A tryptophan in one of the target's helices is the most distinctive residue of this site, which also offers leucine, valine, methionine and isoleucine side chains, with polar groups around the edges. The target is a lysozyme inhibitor LprI-like N-terminal domain-containing protein from Gammaproteobacteria, and the design is a 77-residue minibinder.

Target: MLPAVLSAGEDRCKDPITTPDINYCAYQEVLAAEEVMDRYLAASRERFAEEPEVVAAIDTAQESWLEYRDKHCGSVYTLWSGGSVRGLMANQCRLDSTEHRTYELWQAFLTFMDSTPPVLPEPKRDSE

Starting design: NNPLNLKDLLGGKDPSYYSWAALLKMFQLLIRLAPKSIAPDSAAEMIRIFQEMIADPSVSEKEKQQARELIEKLRNR

Predicted complex (target, then binder):
């Protein structure tokens, strides 16, 4: 299916000029990565739906991960305090963390030991 | 419309406040997201900082090569 075409804010992201525009565009990348992570989380929960204790453990870990992401990326925001770049750096922190979390969910819950294809494709990682 | 300038981005802090790795990541991000919006004097300052990084013997060859590539992107933006 085609990506959503109703993201009016994406016009701001073709040639962003101001720091608020750049931060908005970085934030849009976070939202897109969260949508992907949510898809991998849902697939993980579905695969283990017959084992409610596994699903509960996945959900508990996800809640703790979200709290950690917010605190860690808050520390990045604080490191860059005083500068207009701080929102951008915090959003990049959130993006990197979210993409890594998606990879963790995939690796743990959506792969098989044999040649069976994974439930979902290996997700992108920033440096690879 | 205010172009991106390094002083405002860093809140007046000198770039030496940050590690090479932190500056490299921040510069990479600006160059990726908004290369045309970087003010000319800030781009020149970034190039000067990258050149200082390349000359620093404590910086890895991998990081020096990244800095060279970013200089090219700034010059061709």

Nothing here is measured: the structures are predicted, and every effect comes from a computed assessment of the interface. Each round mutates the working design, the best so far, and is compared with it. Mutated residues are the binder's, and the partners they touch are the target's.

Round 1 is Leu33Met, in the binder's second helix, where leucine touches only Ile22. With this mutation, predicted affinity increases. Methionine keeps Ile22 and adds Cys25, Ala26 and Leu88, probably because its flexible, unbranched chain reaches further across this nonpolar patch. It joins the working design.

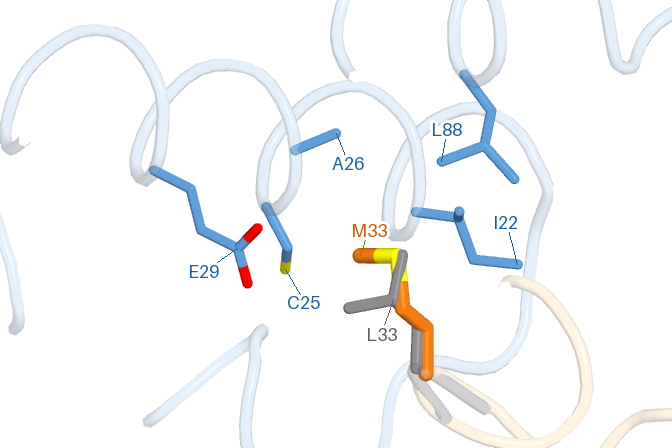
Leu33Met beside target Ile22, Cys25, Ala26, Glu29 and Leu88, with the old side chain gray, the new one orange and target residues blue. Each close-up shows one of several predicted models, with close polar atoms joined by dashes; the description keeps to bonds found in a majority of the models.

Round 2 tries Leu30Val in the same helix, where leucine grazes Leu88. As far as predicted binding goes, the mutation is detrimental. Valine only brushes Val85 and Leu88, and the binder's Leu9 loses its backbone hydrogen bond to Ser84. A shorter side chain may support the neighboring binder segment less well. Leucine stays.

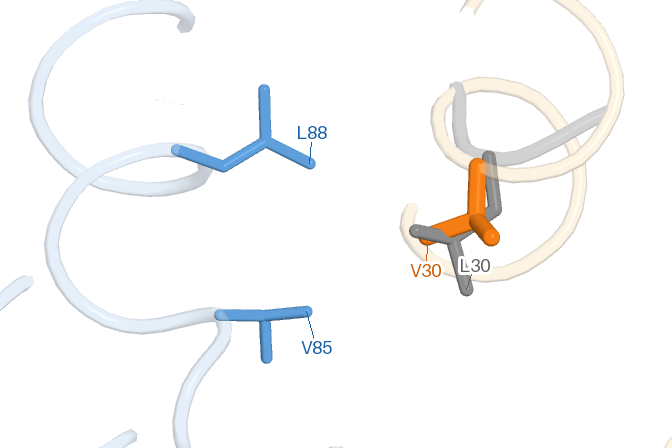
Leu30Val with target Val85 and Leu88.

Round 3 combines Tyr18Asn, Ala22Ile and Lys25Gln. The loop tyrosine rests on Leu79 and Trp80, the alanine meets Trp80, and the lysine forms a salt bridge with Asp96. This variant is expected to bind far less tightly than the working design, and is dropped. The model cannot place it reliably, so its contacts are unknown. Removing an aromatic ring and a charge together is plausibly costly, but no single mutation can be blamed.

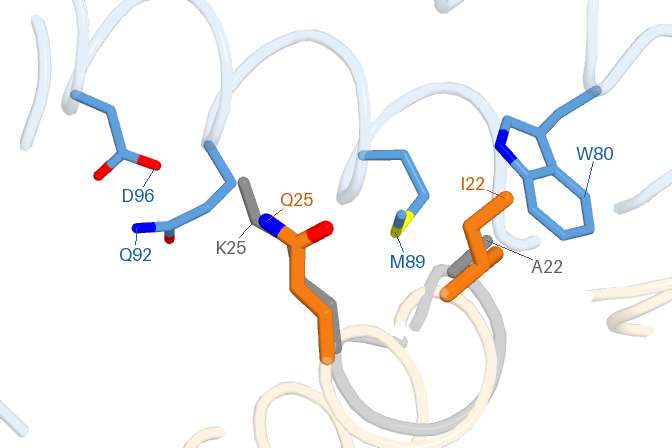
Lys25Gln and Ala22Ile with target Trp80, Met89, Gln92 and Asp96.

Round 4 makes Leu29Val in the second helix, where leucine lies against Leu88, Met89 and Gln92. In the model, it appears beneficial to binding. Valine keeps Leu88 and Gln92 but leaves Met89, while the binder's Lys36 gains Asp15. A compact side chain may let the helix settle more comfortably. Valine is carried forward.

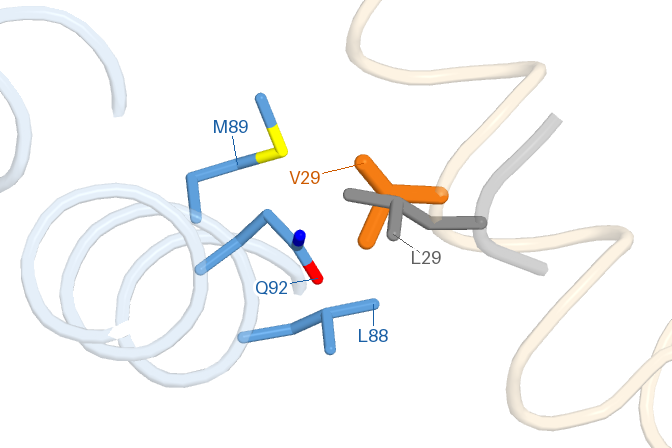
Leu29Val with target Leu88, Met89 and Gln92.

Round 5 is Met26Val, replacing a second-helix side chain that spans Trp80, Val85 and Met89. Affinity is predicted to decrease. Valine has the same partners, but the binder's Leu9 loses its backbone hydrogen bonds to Ser84 and Val85, and its Lys13 loses the bond to Ser81. Methionine's shape probably helps keep those groups aligned, and it stays.

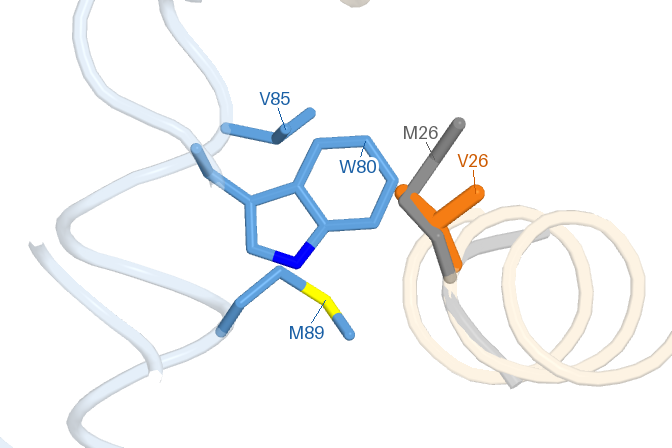
Met26Val with target Trp80, Val85 and Met89.

Round 6 groups Val29Ala, Leu30Trp and Met33Ala. All three original residues touch Leu88; valine also meets Gln92, and methionine meets Cys25, Ala26 and Glu29. For computed binding, the set is detrimental and is discarded. Alanine at 29 keeps both partners, tryptophan hardly reaches Leu88, and alanine at 33 retains only Leu88. Lost packing at 33 is a plausible contributor, though it is not isolated.

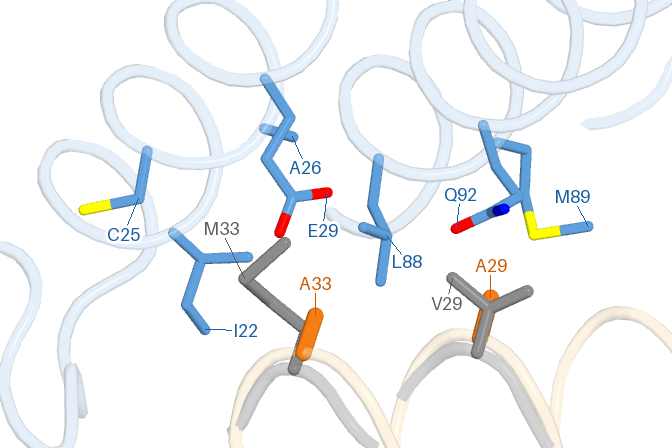
Met33Ala and Val29Ala with target Ile22, Cys25, Ala26, Glu29, Leu88, Met89 and Gln92.

Round 7 tries Ala22His in the second helix, where alanine now only skims Trp80. The modelled variant may well bind more tightly than the working design. Histidine lies against both Leu79 and Trp80, suggesting that its ring covers surface a methyl group cannot reach. It is adopted.

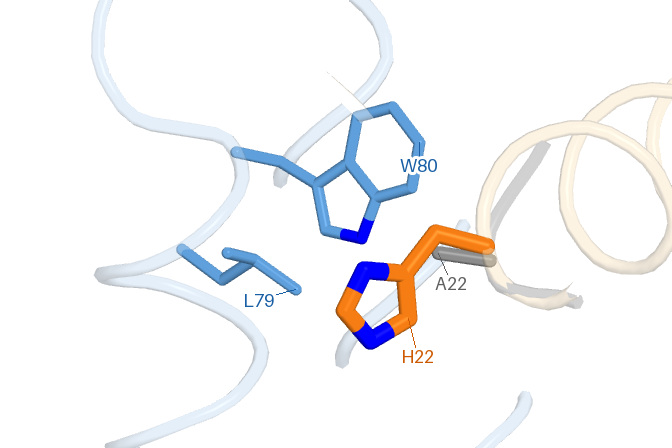
Ala22His with target Leu79 and Trp80.

Round 8 makes Met26Tyr, at the methionine contacting Trp80, Val85 and Met89. The mutation appears strongly detrimental to predicted binding. Tyrosine keeps those partners, yet the binder's Leu9 again loses both backbone bonds. With valine also faring worse, this space seems to need a long, pliable chain more than a branched one or a rigid ring. Methionine remains.

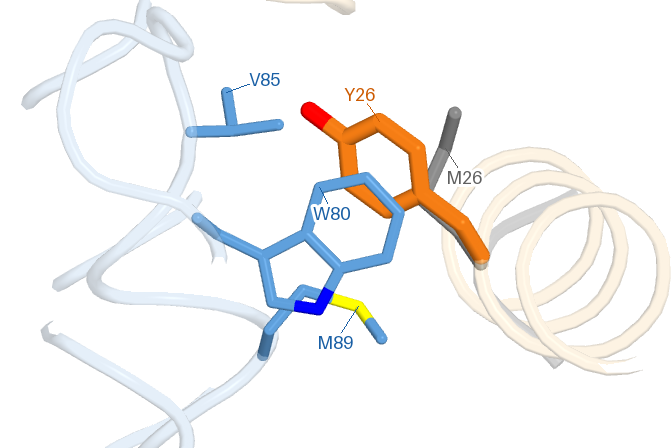
Met26Tyr with target Trp80, Val85 and Met89.

Round 9 is Ala34Gly, in the loop after the second helix, where alanine rests on Ile22. Computed affinity falls. Glycine makes only glancing contact with Pro16 and Ile22, and the binder's Ser37 loses its hydrogen bond to the Pro16 backbone. Removing the methyl group likely costs packing and loosens the loop, so alanine is kept.

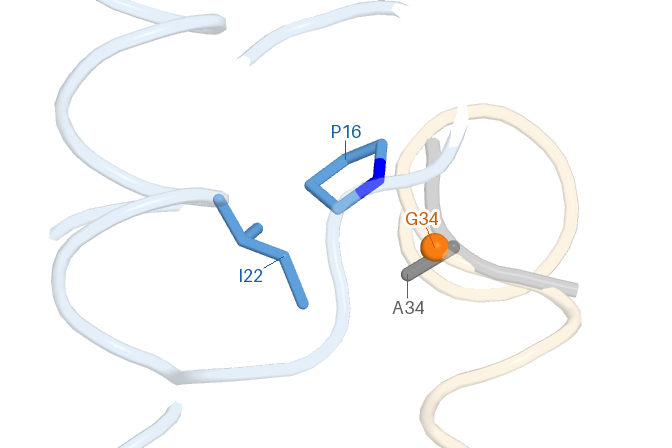
Ala34Gly with target Pro16 and Ile22.

Round 10 combines Leu10Ile, Lys13Glu and Ala34Arg. The first-helix leucine touches Trp80, the loop lysine hydrogen-bonds to the Ser81 backbone, and the alanine meets Ile22. For predicted binding, the combination is severely detrimental and is set aside. Isoleucine keeps Trp80, and arginine keeps Ile22 while bonding to the Ile17 backbone, but glutamate finds no lasting partner. Its inability to donate lysine's hydrogen bond may be part of the cost.

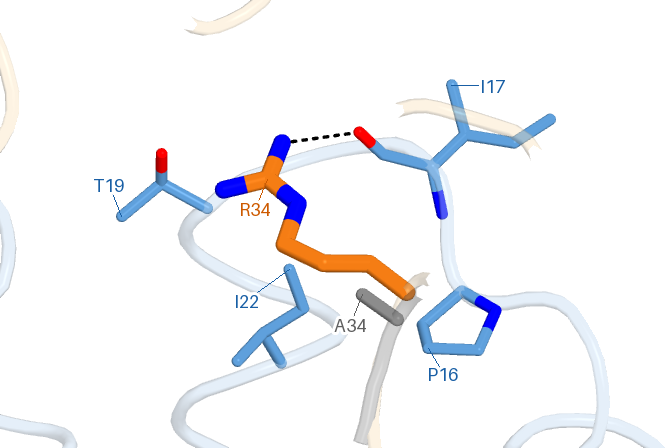
Ala34Arg with target Pro16, Ile17, Thr19 and Ile22.

Round 11 tries Gln28Ser, at a second-helix position with no persistent target contact. The variant is expected to bind about as tightly as the working design. Serine has no partner either, which probably explains the indifference. Glutamine stays.

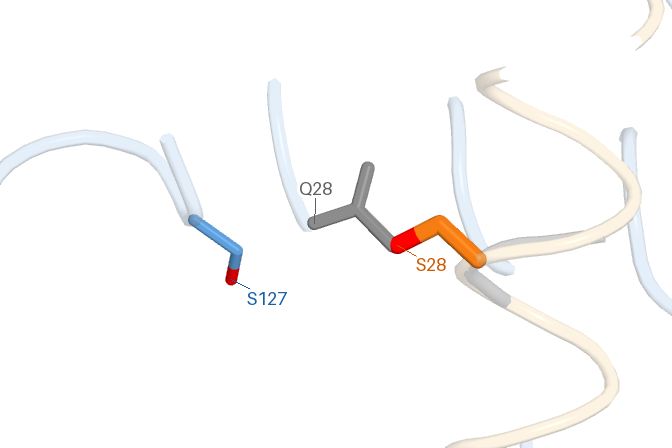
Gln28Ser with target Ser127.

Round 12 groups Val29Glu, Arg32Lys and Ala43Val. Valine touches Leu88 and Gln92, arginine forms a salt bridge with target Glu29 and a hydrogen bond with Gln92, and the third-helix alanine has no regular partner. The set appears detrimental to modelled binding and is dropped. The new glutamate keeps valine's partners, lysine loses both of arginine's interactions, and position 43 stays unengaged. Either the lost bonds or a charge beside Leu88 could contribute.

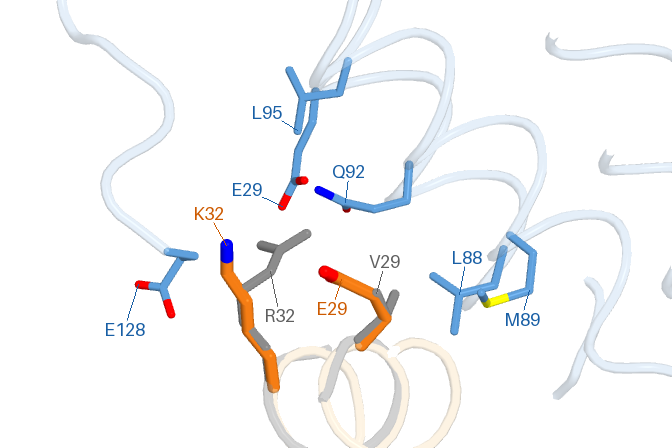
Val29Glu and Arg32Lys with target Glu29, Leu88, Met89, Gln92, Leu95 and Glu128.

Round 13 is Val29Ile, at the valine against Leu88 and Gln92. Predicted affinity decreases. Isoleucine adds Met89, recreating the contacts leucine had. Both larger residues trail valine, which suggests that extra bulk crowds this spot. Valine is retained.

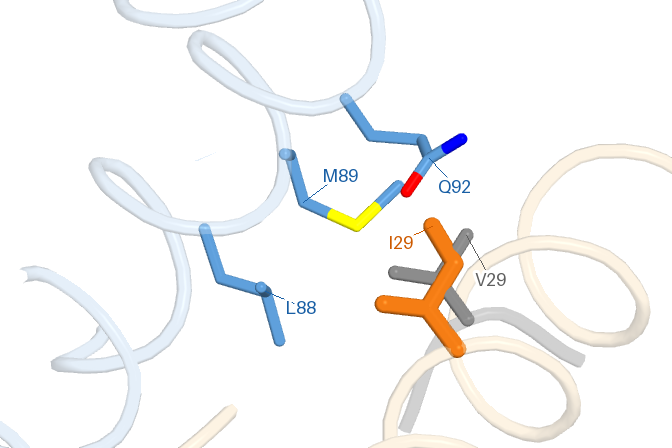
Val29Ile with target Leu88, Met89 and Gln92.

Round 14 makes Met33Gln, where methionine lies on Cys25, Ala26 and Leu88. As far as computed binding goes, it is detrimental. Glutamine keeps Leu88 and hydrogen-bonds to target Glu29, but gives up Cys25 and Ala26. The polar bond apparently does not repay the lost nonpolar packing, and methionine stays.

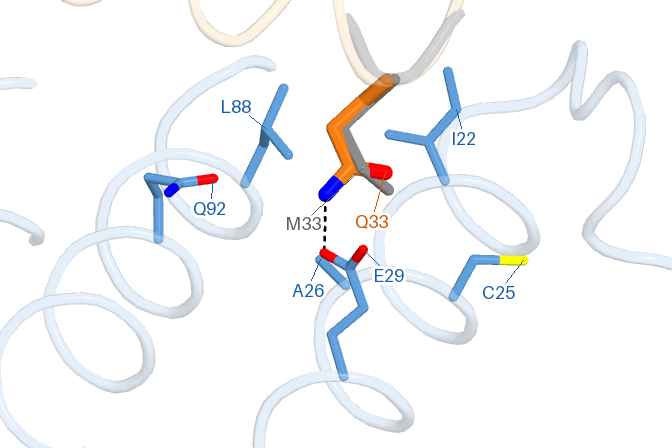
Met33Gln with target Ile22, Cys25, Ala26, Glu29, Leu88 and Gln92.

Round 15 tries Leu10Thr, at the leucine on Trp80. The modelled variant may well bind less tightly than the working design. Threonine just brushes Trp80 and Gly83, and is probably too short and polar to cover the indole ring. Leucine is kept.

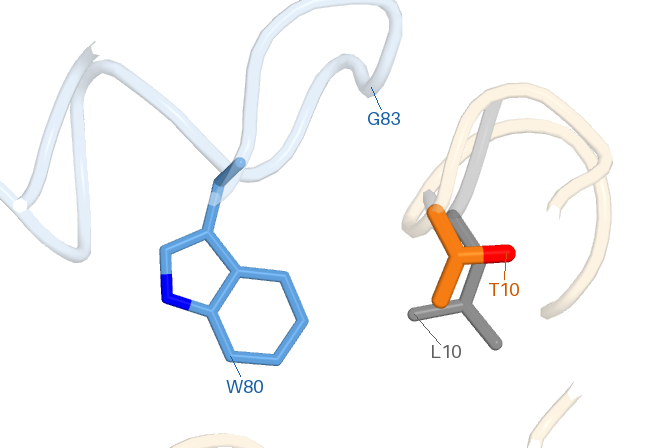
Leu10Thr with target Trp80 and Gly83.

Round 16 combines Tyr18Asn, Lys25Glu and Leu30Phe. Tyrosine touches Leu79 and Trp80, lysine pairs with Asp96, and leucine grazes Leu88. Together they appear highly detrimental to predicted binding and are discarded. Asparagine retains only Trp80, glutamate trades the salt bridge for contact with Met89, and phenylalanine reaches Ile22 and Leu88. Repulsion from Asp96 is plausible, but as in round 3, the lysine and tyrosine change together and their effects cannot be separated.

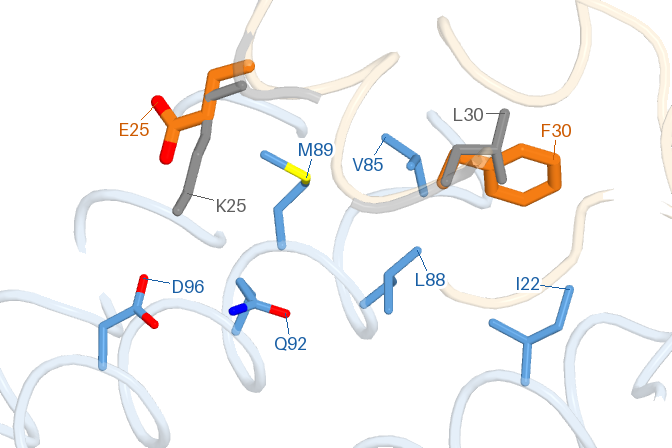
Lys25Glu and Leu30Phe with target Ile22, Val85, Leu88, Met89, Gln92 and Asp96.

Round 17 groups Leu9Tyr, Met46Ile and Phe50Leu. The first-helix leucine rests on Val85 and makes backbone hydrogen bonds with Ser84 and Val85; the other two, in the third helix, have no stable target contact. Affinity is predicted to increase, and all three are kept. Tyrosine preserves the Val85 packing and the Ser84 bond only, while positions 46 and 50 remain unengaged. Elsewhere, the binder's Tyr18 gains a bond to the Leu79 backbone, its Leu30 settles on Leu88 and its Lys36 meets Asp15, though its Leu4 and Ser37 lose contacts. Subtle repacking may be responsible, but no one mutation earns the credit.

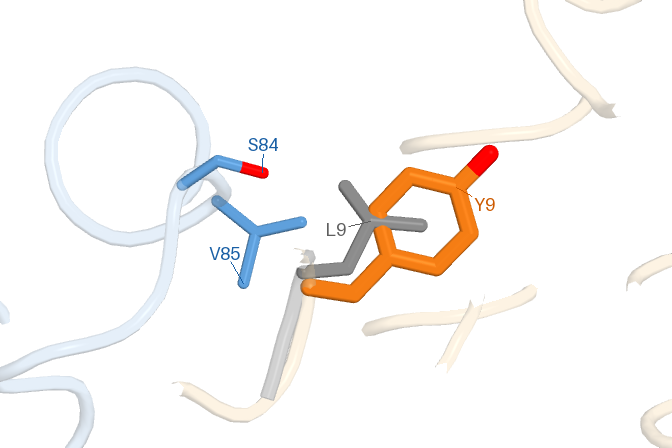
Leu9Tyr with target Ser84 and Val85.

The best design overall comes from round 17 and carries Leu9Tyr, Ala22His, Leu29Val, Leu33Met, Met46Ile and Phe50Leu. Its interface is confidently modelled, and its predicted binding is far better than that of the starting design.

Final design: NNPLNLKDYLGGKDPSYYSWAHLLKMFQVLIRMAPKSIAPDSAAEIIRILQEMIADPSVSEKEKQQARELIEKLRNR

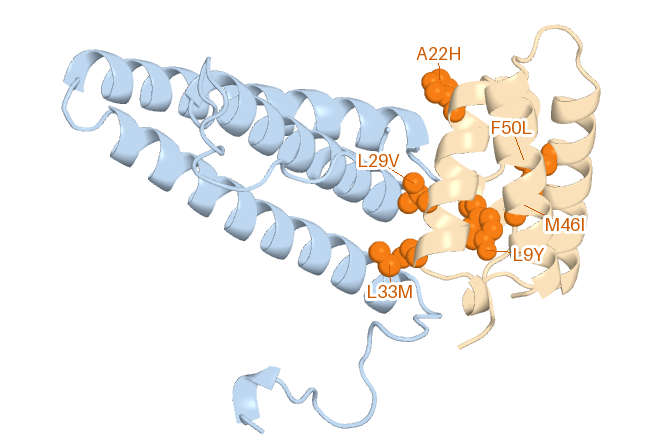
The final complex, with the target pale blue, the binder pale orange and side chains that differ from the start as orange spheres.

The predictions favor surrounding target Trp80 with binder Leu10, Tyr18, a ring such as histidine at 22, and a flexible methionine at 26. Around target Leu88, they favor a compact valine at binder position 29, leucine at 30, and methionine at 33 reaching to Cys25 and Ala26, followed by alanine at 34 against Ile22.

At the edges, the favored designs keep backbone bonds from binder positions 8 and 9 to target Ser84, and pair binder Lys13, Lys25 and Arg32 with the target's Ser81 backbone, Asp96 and Glu29, respectively. Those three basic residues and Tyr18 are changed only in combinations, so their individual importance is less certain. The predictions argue against threonine at binder position 10, glutamine at 33, valine or tyrosine at 26, valine at 30, glycine at 34, and extra bulk at 29, even when it adds a contact.